# Mutating a minibinder against an amidase domain protein

The target is an N-acetylmuramoyl-L-alanine amidase domain-containing protein.

Target sequence: MTIAEFRQELIDKRDYFYQFPWPATTYGHWTAGRYFTTFNDYHFNVDGDGEIIYTRPLDEVPKATWHRNTGSIAIALCCCYNARPNDMGEYPPTEAQIETLAKMFAVIAEVFDNPIDREHFMTHGEAANDDGYGLYSGEPDCRWDLEQLCDQDEIGTGGDILRGKAQWYLENGV

Starting minibinder sequence: RLISRPQKEYFRKYLLEKGAGLDDDAFKAFVAESFKRFFGYDGESPDDFDFHSVDELIDELFY

In silico complex, binder last:
């Protein structure tokens, strides 16, 4: 699906999200899988080439972010099979995946007239940290999606990097 | 535990604003109806299910 098709689908489904008393938050994920394996737990997957794949209707509740799914948008990068802190493994986030996700954030921000901040655009890892099941929580099924975008980045910076890139696209065009 | 902290805060504000002036029984009915409206899945999602007790929901939201 193209960015233009993605924009149009957001416009077509925008009223579904306005029924809720909270703003639509977008959650960025990784699948913990390989580049071309998609899951329909998310509204969209972004494959290893940065292609947008529409995997669940936007007006369906996703199965993505525990206790945050209703009235949210879920987007997963198909990457990070066997990733560990400071070692993204054989399937690190590709540049194309990161840029496509940032563009999708910018388009969502434009369509919903929402600022690109931590309230409206989070990573699953950020939500997990806030909710007590993050990387350092001691929970056996912890989540840390996109806390780190490459081996060299500091853990916990991925959300700020994504929002920064999205803000640039919002101001300059996707 | 049934609703995330951000959604809980917005939902609580909604209930207090739209339910202002209701007596206790009417307010409980309004809370149950509002929860059904916004979270009325039959449990296919980890965070969407029917509340079985309005008192449980009120405890989650306000206590």

Every structure and every change in binding described here is a computational prediction, unconfirmed by measurement.

## The binder's two helices

Would Y to E at position 10, in the first helix, count as an affinity-maturing mutation?

Result: No, it is predicted to erode affinity. The binder's Y10 lies against target P21, W22 and P23 and hydrogen bonds to target E119, whereas the mutant cannot be placed reliably. Glutamate probably suffers both from lacking a ring to cover that nonpolar patch and from bringing a negative charge near E119. The starting sequence remains the working design.

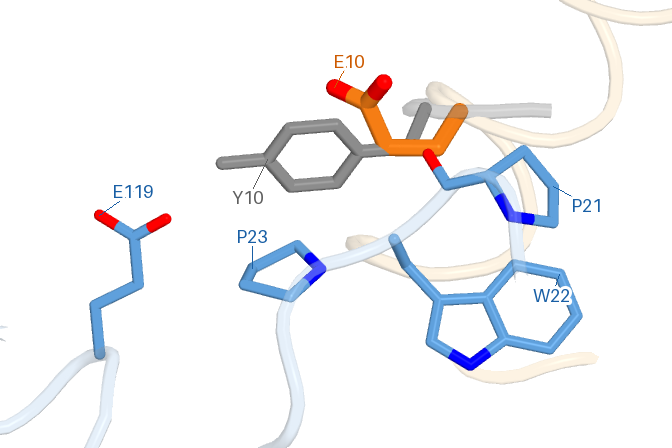
Y to E at position 10, with the old side chain in gray, the new one in orange and target P21, W22, P23 and E119 in blue. Only one of the repeated predictions is pictured each time, with dashes for its possible hydrogen bonds; only those that persist from model to model count as bonds in the text.

Where does R to K at position 37, in the second helix, belong: stronger binder, weaker binder or no change?

Result: Essentially no predicted change. Arginine only grazes target Q19, and lysine makes no lasting contact. With the charge preserved, little seems to be at stake, and R37 stays.

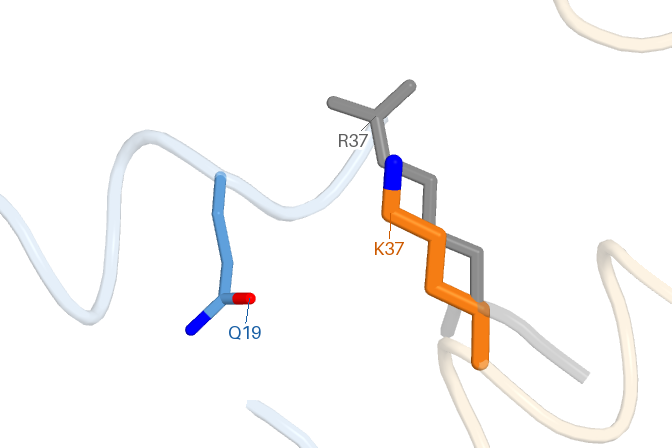
R to K at position 37, beside target Q19.

Suppose a colleague thinks Q to R at position 7, in the first helix, weakens binding. Do the predictions agree?

Result: No, the mutant is predicted to bind more strongly. Glutamine rests on target W22 and hydrogen bonds to the backbone of target T70. Arginine does both, and also lies along target R68 and bonds to its backbone and to the T70 side chain. Its reach and multiple hydrogen bond donors appear to suit this loop.

Elsewhere, the backbone of binder F38 gains a bond to target T70, and binder F49 meets target H67, while binder S4 loses packing and a hydrogen bond there. R7 enters the working design.

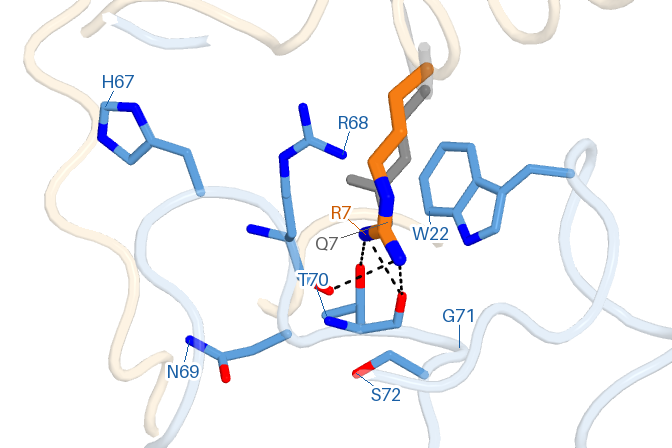
Q to R at position 7, with target W22, H67, R68, N69, T70, G71 and S72.

Is F to I at position 38, in the second helix, deleterious to binding?

Result: Yes, it is predicted to be. Isoleucine still touches target F20 and P21, but its backbone no longer bonds to target T70. Binder R7 trades its bond to the T70 side chain for one to target T25, and binder F39 comes against T70. A branched side chain may seat the helix less well than a flat ring, so F38 stays.

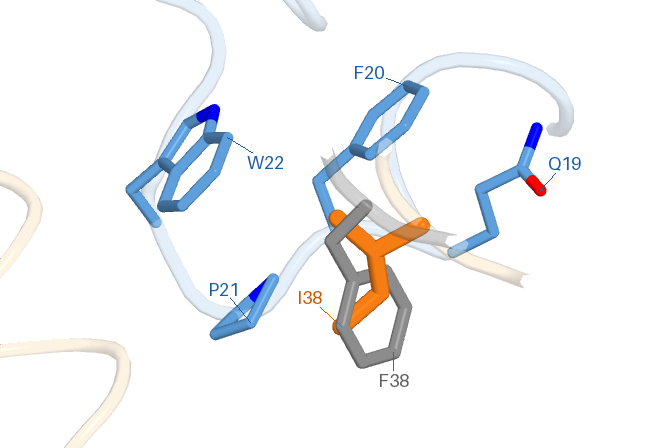
F to I at position 38, with target Q19, F20, P21 and W22.

## Around the first helix and the target loop at H67 to T70

How would S to A at position 4, just before the first helix, change the interaction?

Result: It would strengthen it, by prediction. Both residues sit against target R68, and binder P6 now does too. Serine makes no hydrogen bond to the target in the working design, so shedding its hydroxyl may make close packing easier. A4 is carried forward.

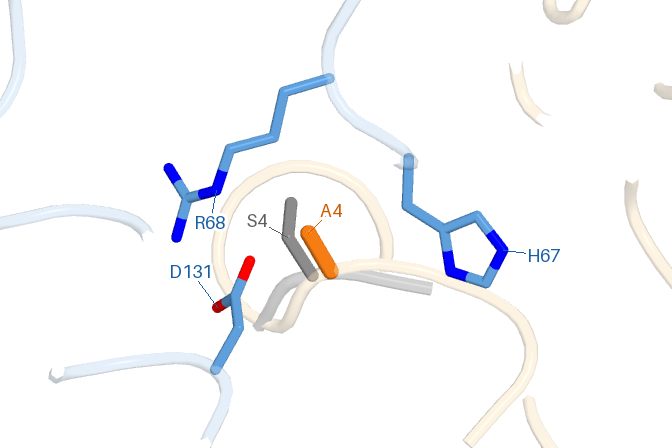
S to A at position 4, with target H67, R68 and D131.

Is E to R at position 9, in the first helix, expected to enhance or reduce affinity?

Result: It is expected to do neither. Glutamate has no stable contact, and arginine merely brushes target E119. The opposite charges probably meet too loosely to matter, and the binder keeps E9.

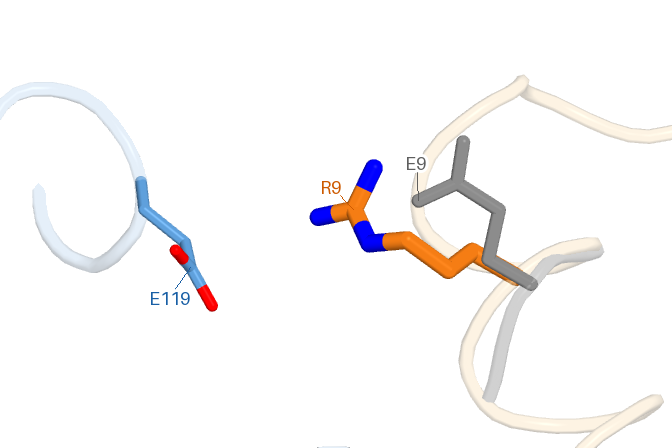
E to R at position 9, beside target E119.

Would R to M at position 7, together with D to E at loop position 47, mature affinity?

Result: No, predicted affinity falls sharply. The mutant has no dependable placement on the target. In the working design, binder R7 hydrogen bonds to target R68 and T70, while binder D47 bonds along target W66 to N69. Methionine cannot replace arginine's donors, and the longer glutamate may misplace its carboxylate, but this pair does not separate the two effects. Neither is kept.

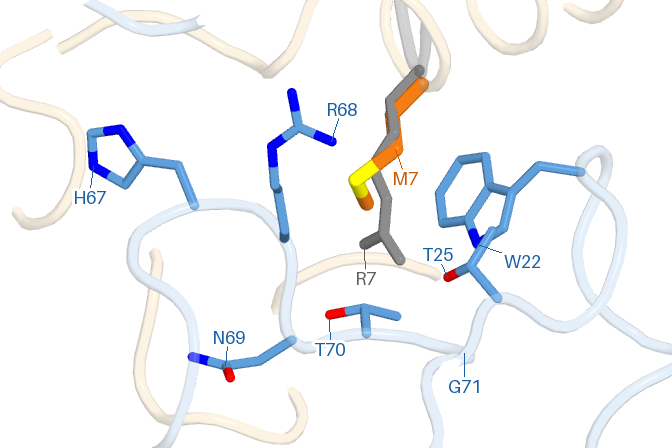
R to M at position 7, with target W22, T25, H67, R68, N69, T70 and G71.

Which bin takes R to Q at position 7 alone: stronger, weaker or unchanged?

Result: A much weaker predicted binder. Glutamine retains target W22 and the bond to the T70 backbone, but gives up target R68 and the bond to the T70 side chain. Binder F49 also leaves target H67. Reversing the earlier mutation, now with A4 present, supports the idea that arginine's extra contacts matter. R7 stays.

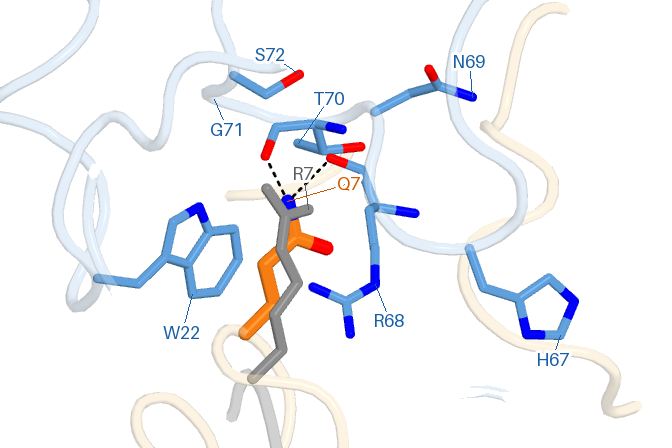
R to Q at position 7, with target W22, H67, R68, N69, T70, G71 and S72.

## The surface around target W22 and T70

Is a colleague justified in expecting poorer binding from G to M at position 40, just past the second helix?

Result: No, computed binding is comparable. Glycine skims target T70, and methionine finds no steady partner. The added nonpolar bulk apparently has nothing to cover, so G40 remains.

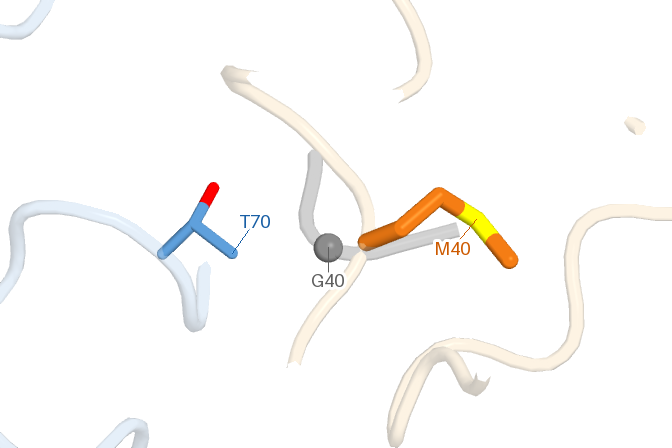
G to M at position 40, beside target T70.

Does F to N at position 39, in the second helix, harm binding?

Result: Yes, the predicted harm is large. Phenylalanine presses against target W22, whereas asparagine only grazes target T70. Binder F38 picks up contact with W22, but binder F49 loses target H67. A small amide is probably a poor substitute for a ring beside tryptophan, even with a neighbor's help. F39 stays.

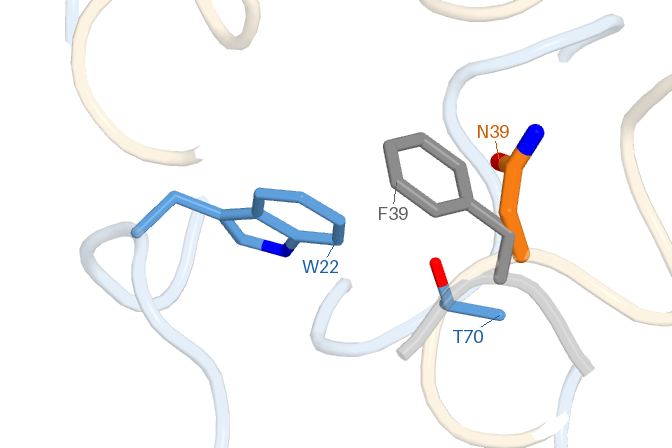
F to N at position 39, with target W22 and T70.

What would R to L at position 1, combined with R to M at position 7, do to the interaction?

Result: It is predicted to weaken it greatly. At the binder's tip, either residue hardly reaches target H67. Methionine at position 7 preserves packing against target W22 and R68 but makes none of arginine's hydrogen bonds. Binder P6 also loses R68, and binder F38 its backbone bond to target T70. Position 7 is the likelier cause, although it is not isolated here. Both mutations are dropped.

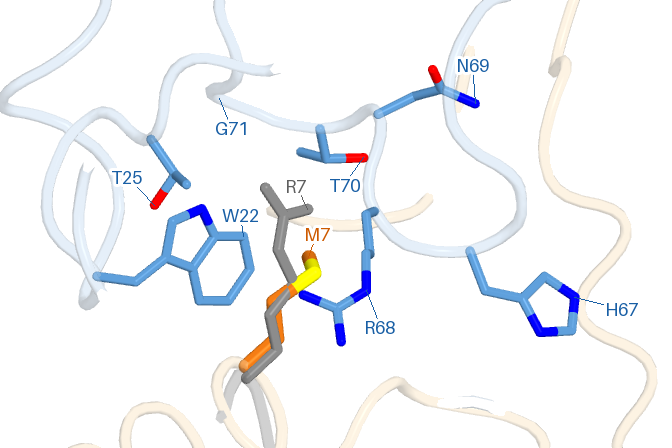
R to M at position 7, shown among target W22, T25, H67, R68, N69, T70 and G71.

Should we expect F to H at position 38 to raise or lower affinity?

Result: It is expected to lower it greatly. Phenylalanine covers target F20 and P21, while the histidine mutant has no trustworthy bound arrangement. Since isoleucine also falls short, the site seems to want a side chain that is both aromatic and nonpolar. F38 is retained.

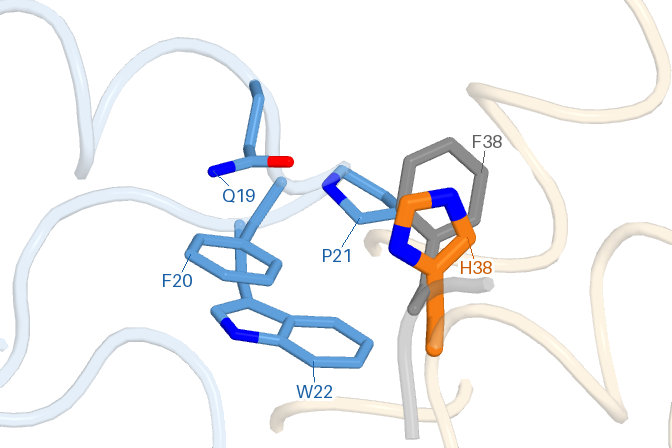
F to H at position 38, with target Q19, F20, P21 and W22.

## The target patch at E119 and H120

Is P to I at position 6, early in the first helix, an affinity-maturing mutation?

Result: Yes, predicted affinity improves. Proline leans on target R68, but with isoleucine the binder shifts, and the new side chain nestles against target P23, T25, E119 and H120. Binder L2, F38 and D42 gain contact with target D131, W22 and H67, respectively. The broader packing seems to outweigh the loss of binder Y10's hydrogen bond to E119. I6 joins the working design.

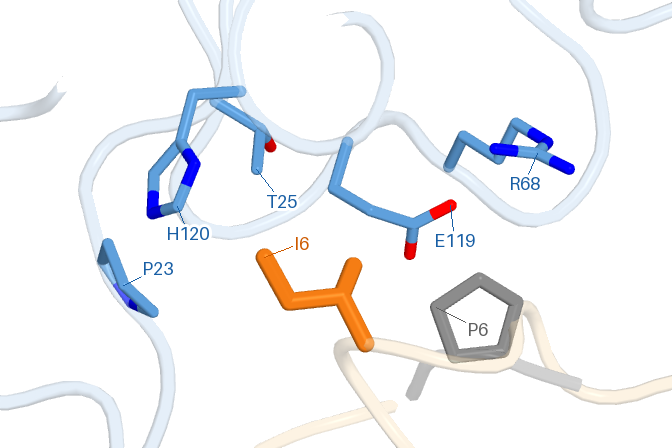
P to I at position 6, with target P23, T25, R68, E119 and H120.

## The end of the second helix and the following loop

How would you sort D to L at position 48 plus F to Q at position 49: stronger, weaker or no change?

Result: Much weaker, as modelled. In this binder loop, D48 lightly touches target W66 and H67, and F49 rests against H67. Neither replacement holds a contact. Losing the ring against histidine is a plausible cause, though losing aspartate could also alter the loop's shape. Neither mutation is kept.

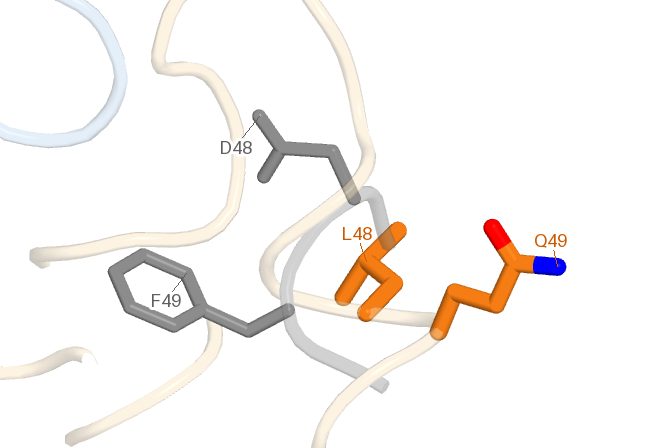
D to L at position 48 and F to Q at position 49, with the old binder laid onto the new pose and no target residue near enough to draw.

A colleague suspects that F to M at position 38 with D to Y at position 42 gives a poorer binder. Would you agree?

Result: Yes, predicted binding is far poorer. No convincing placement emerges for the mutant. In the working design, F38 spans target F20, P21 and W22, and the binder's loop residue D42 hydrogen bonds to the backbone of target R68, N69 and T70. Losing either the ring or the compact carboxylate could be responsible, and both are retained.

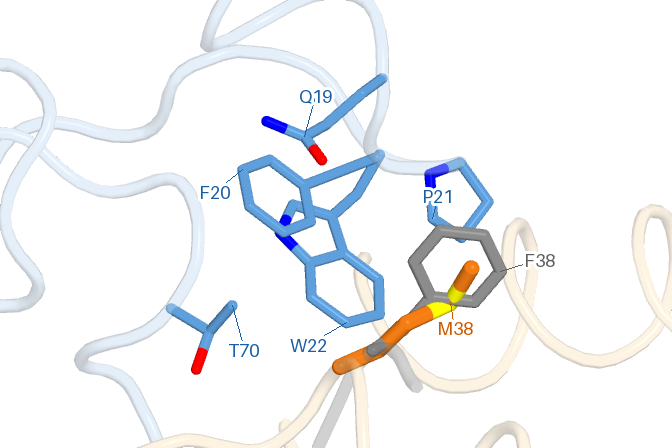
F to M at position 38, with target Q19, F20, P21, W22 and T70.

Are the loop mutations Y to Q at position 41 and D to G at position 50 deleterious together?

Result: No, they are predicted to be advantageous. Tyrosine contacts target V61, while glutamine reaches both V61 and target F20. Position 50 has no steady contact before or after. Binder I6 gains a backbone hydrogen bond to target E119, although binder D42 loses its packing against target H67 and its bonds to target R68 and N69. Glutamine may fit better, or glycine may relax the loop, so neither can take sole credit. Both are carried forward.

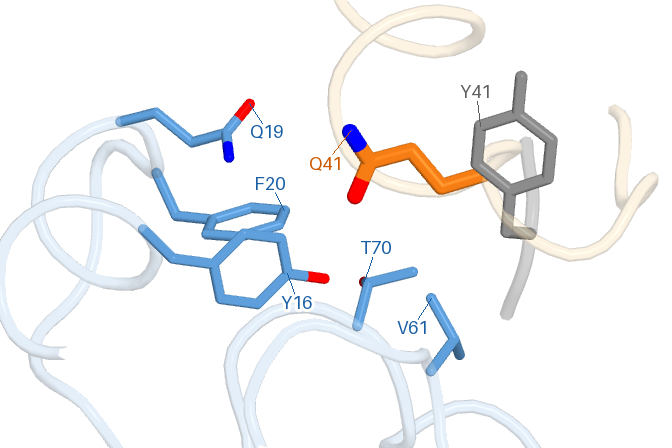
Y to Q at position 41, with target Y16, Q19, F20, V61 and T70.

How would Q to K at position 41 affect the interaction?

Result: It would be expected to weaken it. Like tyrosine, lysine contacts target V61 without F20, and binder I6 loses its backbone bond to target E119. A neutral amide of moderate size may fit between these nonpolar residues better than a charged chain or a bulky ring. Q41 stays.

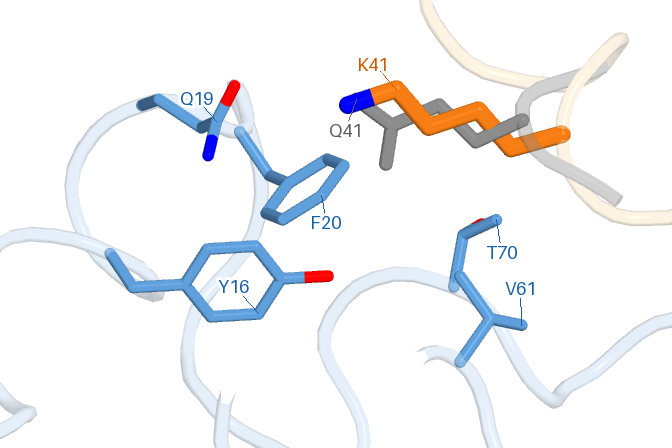
Q to K at position 41, with target Y16, Q19, F20, V61 and T70.

## The whole interface

The best design carries A4, I6, R7, Q41 and G50. It is predicted to bind far better than the starting minibinder, and its interface is modelled with confidence.

Final sequence: RLIARIRKEYFRKYLLEKGAGLDDDAFKAFVAESFKRFFGQDGESPDDFGFHSVDELIDELFY

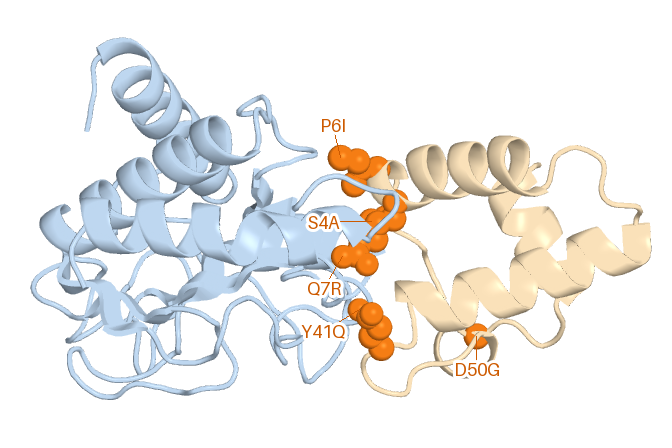
The final complex, with the target in pale blue, the binder in pale orange and the side chains that differ from the start as orange spheres.

The predictions favor a binder that covers the target's nonpolar stretch from F20 to P23 with aromatic rings, supplied here by Y10, Y14, F38 and F39. For the target loop from H67 to T70, they favor arginine at binder position 7, which combines packing with hydrogen bonds, supported by a small alanine at position 4 and probably phenylalanine at 49. Isoleucine at position 6 extends the interface to target E119 and H120, and glutamine at 41 bridges target F20 and V61.

The mutations tried at binder positions 9, 37 and 40 make little predicted difference. The aspartates at 42, 47 and 48 are changed only in losing pairs, so keeping them is prudent, though their individual worth is unresolved. What the predictions advise avoiding is glutamate at position 10, lysine at 41, polar or nonaromatic replacements at 38 and 39, and side chains at position 7 that give up arginine's hydrogen bonds.